# Mutating an antibody Fv against a bacterial ABM domain-containing protein

Target, a bacterial ABM domain-containing protein: MILRLWRTRIVLARESEYQRFANERSLPMFRSQSGFLGLYFSGSGEERVVVTVWTSGSAAEALEVSPTYLSTVAAIQEQGFLRPPQSVEVLEIQGTTFPT

Starting Fv: VH: EVQLVESGGGLVQPGGSLRLSCAASGYTINNVYMNWVRQAPGKGLEWVGMISAIYDSTRYNQKFKDRFTISVDKSKNTLYLQMNSLRAEDTAVYYCARGGVGVNFHVFDYWGQGTLVTVSS VL: DIQMTQSPSSLSASVGDRVTITCRASKTVLLGSAWYQQKPGKAPKLLIYSASNLQSGVPSRFSGSGSGTDFTLTISSLQPEDFATYYCQQLYNFIYTFGQGTKVEIK

Here is the predicted structure of the unmutated complex.
């Protein structure tokens, strides 16, 4: 399994617009992707981290050129509330545990 | 600061082989796409291929797929291009380039200065 | 695969001129074009990403526009340091493609 972390800063005064976009546009987009297992929308202050979980490296990589993902990226850039720096980190999940 | 330094260029005979290196500093190559781009004398830019250490994947311009191999050494933060069965038309300056980050991963934000490969009898 | 057709292939202009370079993709491009400047003997330098976003440290006289298949790079008032070759670039289905370049020369 693969963990993908997308990091950005945002204009803090527009945090509710960012969260609305995340819930209404980004989440349906991720749910539509083959091999998607789940996500966390997270952050502190101006920092935001979107954590997504994938069945494989190839499933996570296919996102990078997915038409629905690219359309979503274009749409979020047009909002104007994202600020640099931005990054993507991809990690192999080597173990998990959750309370039942 | 981000820096990319290519090395390993030189004169080689047709049919020969050469390995180019690109030493990266100021970031880890594990978290981006790394690319090779070439430019023949007086010509435009031509993408050779890319590697992602994260996804453990390589992609090539089909023109080079059977002759060129891209690899990384994560411990040295170094990108390689192995070139085999070289031809005169492979004479070019070879650049390494970093793919962007975040929403800009589709562009090359940092480039090395290039290393010249000359394939001549 | 996507093809990028750049126009013109070369142009002559004077300092202070407005210069426009166009790039056409053979397929619709969702993130838009990137634009690079290359001076003789130097590596390319990113100017514009995602059609219209100015890279940090690039002078504001550079601008980009377009969507779908048609993209433009504009230099509002050409400066002596702007005489160079310009390339557009796209990524489609894991394949990067550059335009053939536009050389901007002193008139």
């Amino acid at each position: 399994m693969i963990l993908r972390l997308w990091r950005t800063r945002i204009v803090l005064a527009r945090e509710s617009e960012y969260q609305r976009f995340a819930n209404e546009r980004s989440l349906p987009m991720f749910r539509s992707q083959s091999g998607f297992l789940g996500l966390y929308f997270s952050g502190s202050g101006e920092e935001r981290v979107v954590v997504t979980v994938w069945t494989s490296g190839s499933a996570a990589e296919a996102l990078e050129v997915s038409p629905t993902y690219l359309s979503t990226v274009a749409a979020i850039q047009e909002q104007g509330f994202l600020r640099p720096p931005q990054s993507v980190e991809v990690l192999e999940i080597q173990g998990t545990t959750f309370p039942t | 600061e981000v820096q990319l330094v290519e090395s390993g260029g030189g004169l080689v005979q047709p049919g020969g082989s050469l390995r180019l290196s690109c030493a990266a500093s100021g970031y880890t190559i594990n978290n981006v796409y790394m690319n090779w781009v070439r430019q023949a004398p007086g010509k435009g830019l031509e993408w050779v291929g890319m590697i992602s250490a994260i996804y453990d994947s390589t992609r090539y311009n089909q023109k080079f797929k059977d002759r060129f191999t891209i690899s990384v050494d994560k411990s040295k933060n170094t990108l390689y291009l192995q070139m085999n069965s070289l031809r005169a038309e492979d004479t070019a300056v070879y650049y390494c380039a970093r793919g962007g980050v975040g929403v800009n991963f589709h562009v090359f934000d940092y480039w090395g200065q290039g290393t010249l490969v000359t394939v001549s009898s | 695969d996507i093809q990028m057709t750049q126009s013109p292939s070369s142009l002559s202009a004077s300092v202070g001129d407005r210069v426009t370079i166009t790039c056409r993709a053979s397929k619709t491009v969702l993130l838009g074009s990137a634009w690079y400047q290359q001076k003789p003997g130097k590596a390319p330098k990113l100017l514009i990403y995602s059609a219209s976003n100015l890279q940090s440290g690039v002078p504001s006289r550079f601008s980009g526009s377009g969507s779908g298949t048609d993209f433009t790079l504009t230099i509002s008032s050409l400066q002596p340091e702007d005489f160079a070759t310009y390339y557009c670039q796209q990524l489609y289905n894991f394949i990067y493609t550059f335009g053939q370049g536009t050389k901007v020369e002193i008139k």

The site combines a helical face of the target, including E61, E64, V65, P67, L70, V73 and Q77, with strand residues such as Q86 and V90. It offers both acidic side chains and hydrophobic surface.

Binder residues are marked HC (heavy chain) or LC (light chain) and numbered sequentially along each chain. All structures and binding effects here are computed, not measured. Each variant is made from the baseline, the best design so far, and its mutations carry forward only if it improves on that design.

## HC N31D

HC N31D probably leaves the Fv binding far less tightly, according to the prediction. HC N31, in CDR-H1, only grazes target V88, and the variant has no reliable pose. Added negative charge may suit this acidic site poorly.

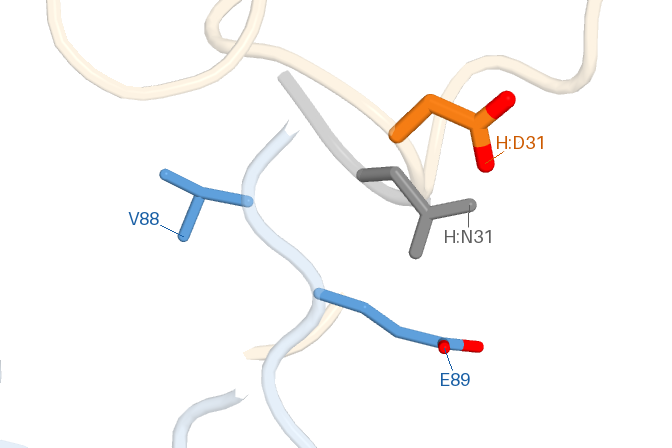
HC N31D overlaid on the baseline pose near target V88 and E89, with the old side chain gray, the new one orange and target residues blue. Only one of the repeated predictions is pictured each time, with dashes for its possible hydrogen bonds; a bond that most other predictions lack is treated as absent in the text.

## HC N31D + LC N93S

For this binder, HC N31D + LC N93S is predicted to hinder binding severely. LC N93, in CDR-L3, just brushes target V65, and the variant cannot be placed with confidence. HC N31D already does great harm alone, so the serine's effect is unknown.

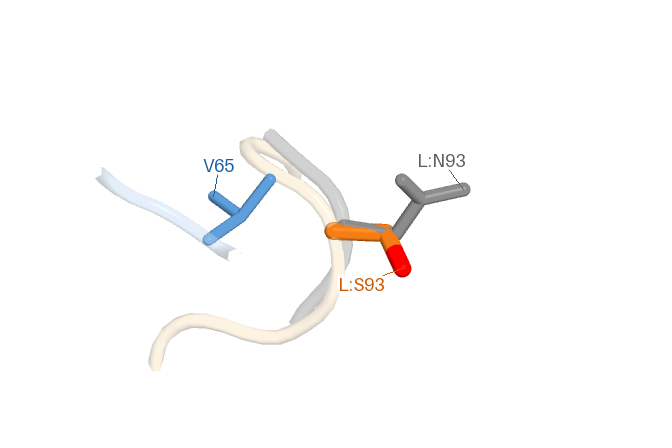
LC N93S overlaid on the baseline pose beside target V65.

## HC Y33R + LC F94V

HC Y33R + LC F94V versus the baseline: about equivalent in predicted binding. HC position 33 trades a hydrogen bond to target E61 for a salt bridge with E64. The smaller LC V94 keeps target V65 but loses E61, while HC V103 and HC F105 gain packing on target W6 and Y69, respectively. Gains and losses may cancel, and neither mutation is kept.

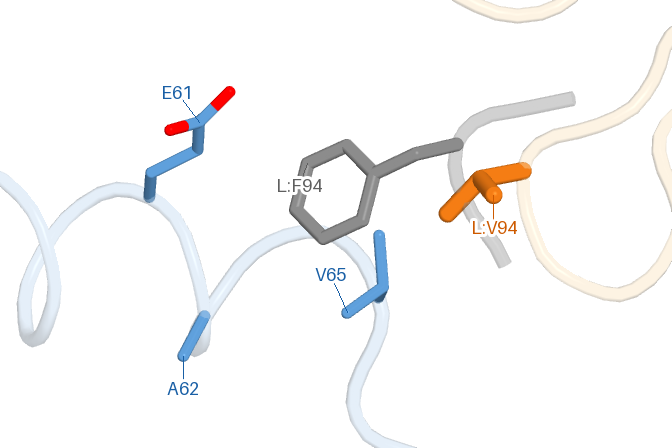
LC F94V with target E61, A62 and V65.

## HC Y33H + HC Y55H

The modelled binding of HC Y33H + HC Y55H is judged far worse. In the baseline, HC Y33 hydrogen-bonds to target E61, while HC Y55, in CDR-H2, lies against target G57, A60, E61, E64 and V90 and hydrogen-bonds to E64. Histidines may be too short to replace them, though there is no dependable pose to check.

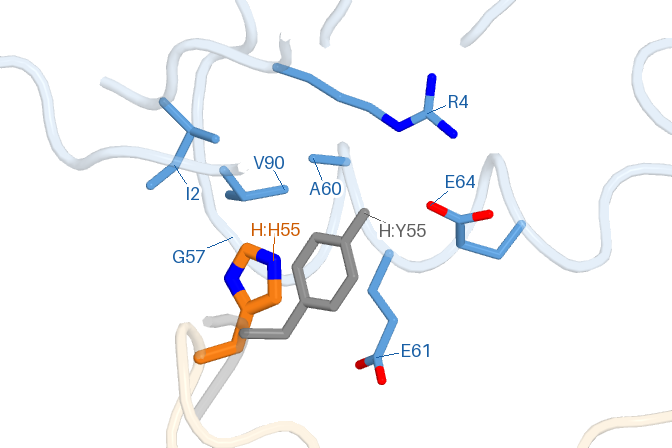
HC Y55H overlaid on the baseline pose among target residues including A60, E61, E64 and V90.

## HC I54Y + HC G102I

The takeaway for HC I54Y + HC G102I is that predicted binding holds roughly steady. HC Y54 rests on target V90 as the isoleucine does. HC position 102 goes from skimming target W6 and V88 to skimming Q86. The extra bulk seems to add little useful packing.

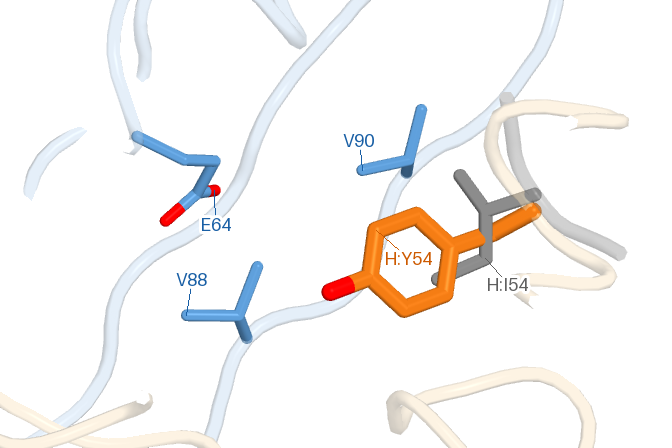
HC I54Y with target E64, V88 and V90.

## LC L30I

Put simply, LC L30I is expected to make the Fv stick more tightly, and it joins the baseline. Both side chains at this CDR-L1 position sit against target P67 and L70, so the contacts do not explain the gain. The β-branched isoleucine may fit that hydrophobic patch more snugly.

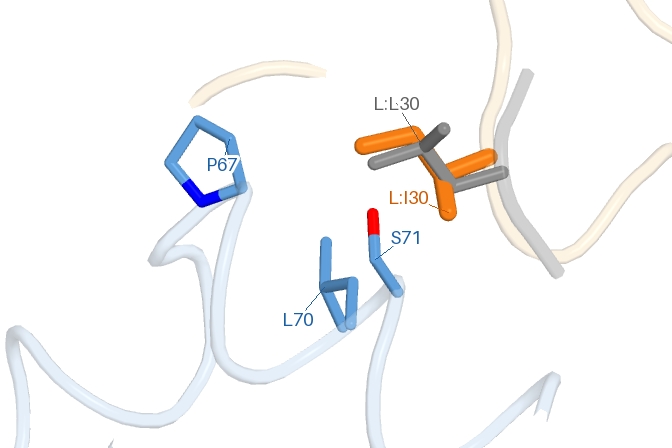
LC L30I with target P67, L70 and S71.

## HC R59L + LC F94Q

HC R59L + LC F94Q is predicted to leave the Fv bound far less tightly. Leucine cannot form the salt bridge from HC R59 to target E61, and glutamine replaces a ring that covers target E61 and V65. No trustworthy pose emerges, and either loss could be responsible.

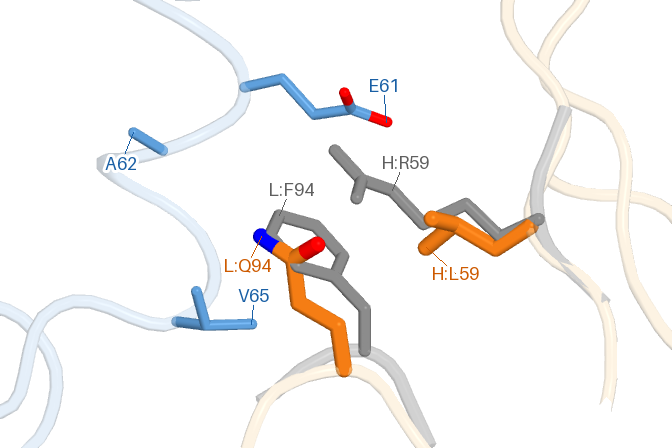
HC R59L + LC F94Q overlaid on the baseline pose near target E61, A62 and V65.

## HC Y55N

For this Fv, HC Y55N greatly hinders modelled binding. The variant's pose is uncertain, but asparagine is probably too small to span target A60, E61 and V90 and reach E64 as the tyrosine does.

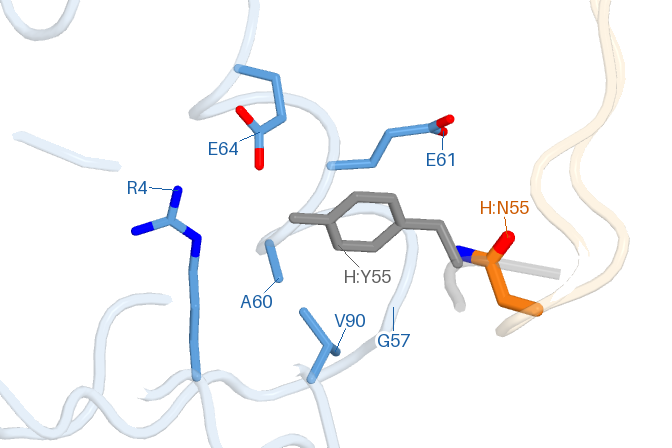
HC Y55N overlaid on the baseline pose with target R4, G57, A60, E61, E64 and V90.

## HC Y33F

HC Y33F versus the baseline: weaker predicted binding. Without the hydroxyl, the residue loses both its hydrogen bond and its packing with target E61, and HC H106 loses target L70. This position appears to need a polar group that reaches a target glutamate.

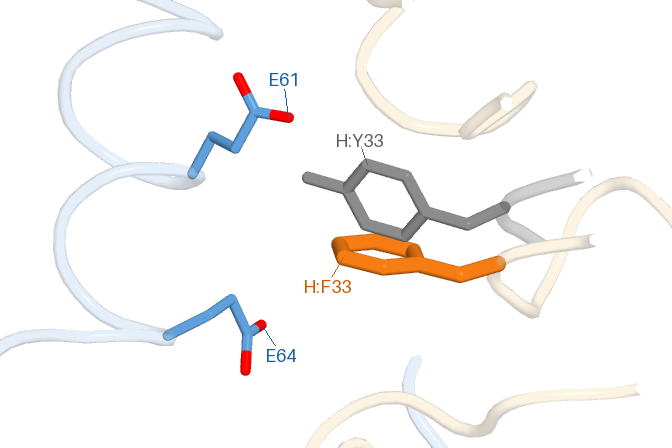
HC Y33F with target E61 and E64.

## HC R59G

Against the baseline, the computed binding of HC R59G is judged far worse. Glycine removes the CDR-H2 salt bridge to target E61, and the model finds no convincing pose. Like the variant carrying HC R59L, this suggests that the charge pair matters.

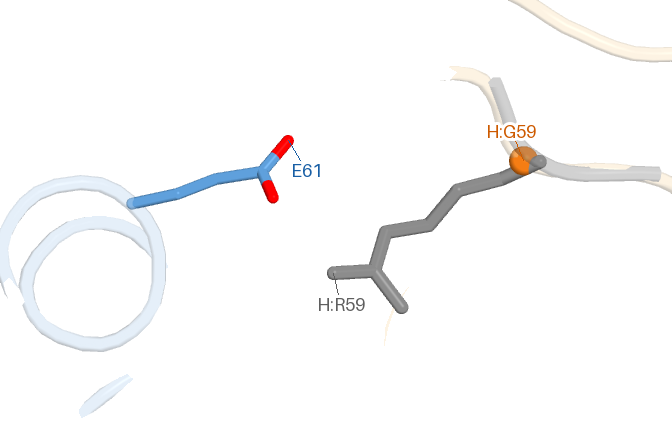
HC R59G overlaid on the baseline pose beside target E61.

## LC F94L

With LC F94L, predicted binding deteriorates. Leucine keeps target V65 but leaves E61, which also loses its salt bridge with HC R59. The HC Y33 hydrogen bond moves from target E61 to E64, HC F105 shifts from target E64 to Y69, and HC N104 gains a hydrogen bond to target Q77. The ring may help hold E61 toward its HC partners.

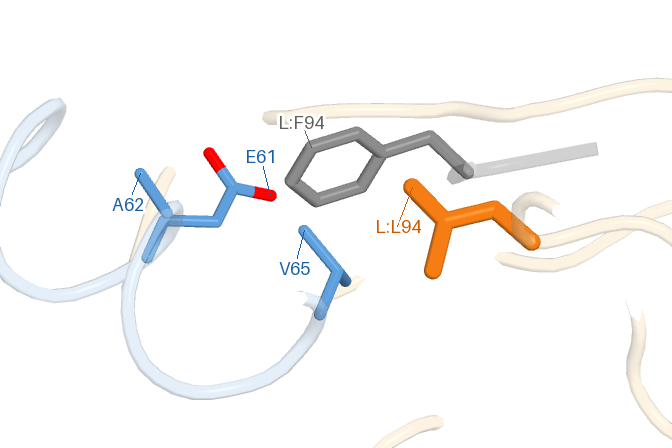
LC F94L with target E61, A62 and V65.

## HC V101E + HC V103L

In short, HC V101E + HC V103L makes the modelled Fv stick more tightly, and both CDR-H3 mutations enter the baseline. HC position 101 gives up packing on target V88 and only grazes Q86, while HC L103 keeps target V73 and adds W6. HC N104 and LC S50 gain hydrogen bonds to target Q77, and HC H106 loses target L70. Leucine's longer reach is a plausible cause, but neither mutation is tested alone.

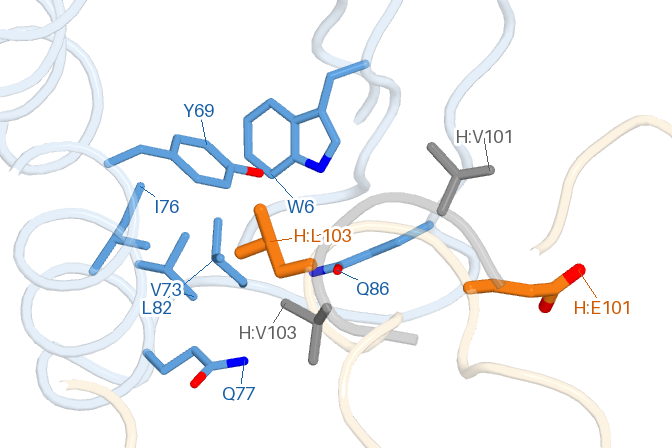
HC V101E + HC V103L with target residues including W6, V73, Q77 and Q86.

## HC S57I

HC S57I is expected to leave the Fv binding much less tightly. HC S57, in CDR-H2, donates a hydrogen bond to target E61. Isoleucine lacks the hydroxyl and may crowd the glutamate, although no reliable pose shows this.

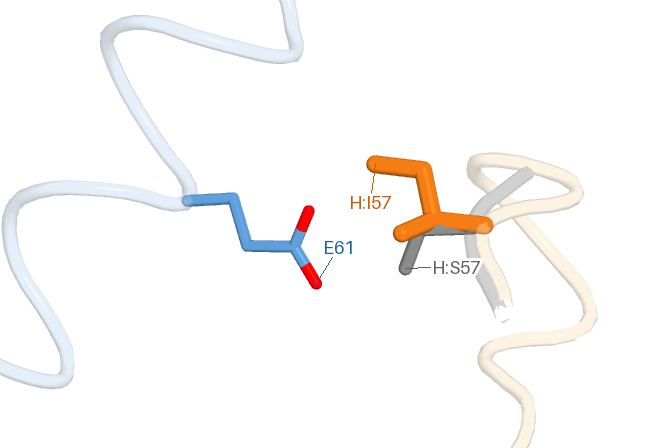
HC S57I overlaid on the baseline pose beside target E61.

## HC Y33R + HC A53G

For this binder, HC Y33R + HC A53G helps predicted binding, and both carry forward. Arginine again swaps the hydrogen bond to target E61 for a salt bridge with E64. HC position 53 has no lasting target contact before or after. New packing joins HC I54 to target V88, HC L103 to Q77 and HC F105 to Y69, while LC L31 loses target A74 and LC S50 its bond to Q77.

The earlier HC Y33R variant only matches its baseline. The difference could reflect the retained LC F94, glycine's flexibility or the mutations adopted in between.

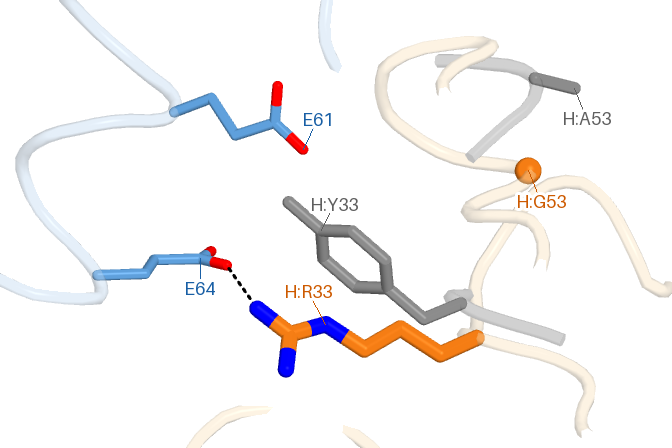
HC Y33R + HC A53G with target E61 and E64.

## HC E101S + LC L31Y

HC E101S + LC L31Y versus the baseline: far weaker in the prediction. HC S101 turns a glancing contact with target Q86 into a hydrogen bond to its backbone. LC Y31 keeps target L70 and V73 and adds a hydrogen bond to Q77, and HC F105 gains target L70. These added contacts do not explain the loss.

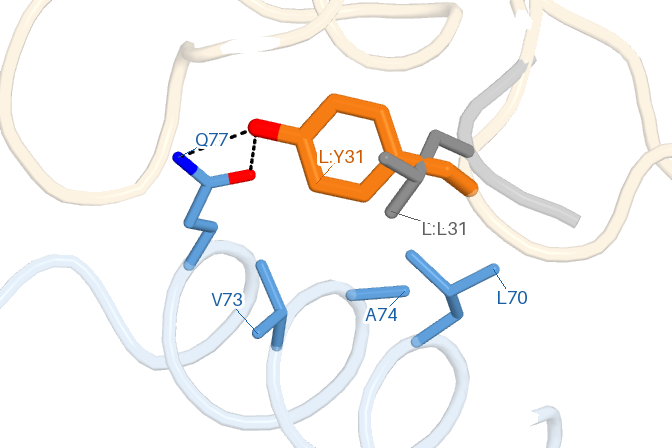
LC L31Y with target L70, V73, A74 and Q77.

## HC S57H + LC I30Y

The computed binding of HC S57H + LC I30Y is judged worse. HC H57 keeps the hydrogen bond to target E61 and also presses against it. LC Y30 stays on target P67 and L70, and LC L31 regains target A74. The larger rings may fit less comfortably, but the contacts show no clear cause.

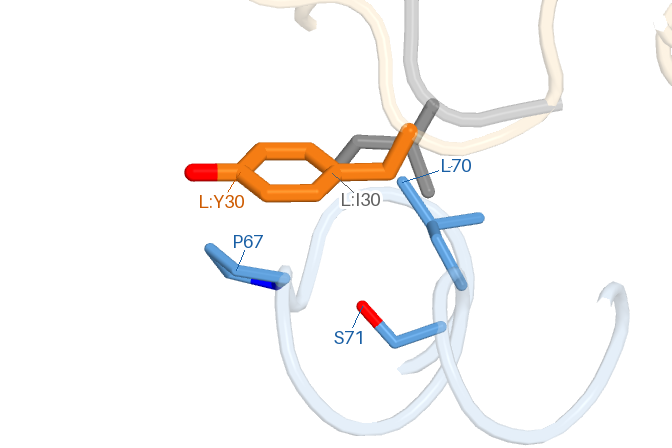
LC I30Y with target P67, L70 and S71.

## The resulting design

The best design carries HC Y33R + HC A53G + HC V101E + HC V103L + LC L30I. It is predicted to bind far better than the starting Fv, with a confidently modelled interface.

Final Fv: VH: EVQLVESGGGLVQPGGSLRLSCAASGYTINNVRMNWVRQAPGKGLEWVGMISGIYDSTRYNQKFKDRFTISVDKSKNTLYLQMNSLRAEDTAVYYCARGGEGLNFHVFDYWGQGTLVTVSS VL: DIQMTQSPSSLSASVGDRVTITCRASKTVILGSAWYQQKPGKAPKLLIYSASNLQSGVPSRFSGSGSGTDFTLTISSLQPEDFATYYCQQLYNFIYTFGQGTKVEIK

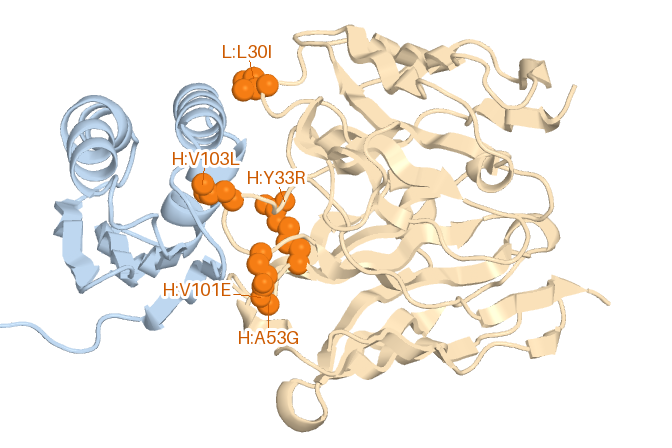
The final complex, with the target pale blue, the binder pale orange and side chains that differ from the start as orange spheres.

## What this target wants

At the target's glutamates, the predictions favor positive charges and hydrogen-bond donors: HC R59 and a small HC S57 for E61, and HC R33 and HC Y55 for E64. They also favor large aromatic rings here, with HC Y55 spanning helix and strand and LC F94 covering target E61 and V65.

On the hydrophobic surface, they favor aliphatic side chains: LC I30 on target P67 and L70, LC L31 on L70 and V73, and HC L103 on W6 and V73. HC I54 and HC F105 add packing, and HC N104 hydrogen-bonds to target Q77. Support for HC R33 and HC L103 comes only from paired mutations.

The predictions argue against aspartate at HC position 31, a smaller residue at HC position 55, and stripping polar partners from the target glutamates. Variants with tyrosine at LC position 30 or 31, each alongside another mutation, also fare worse despite gaining contacts.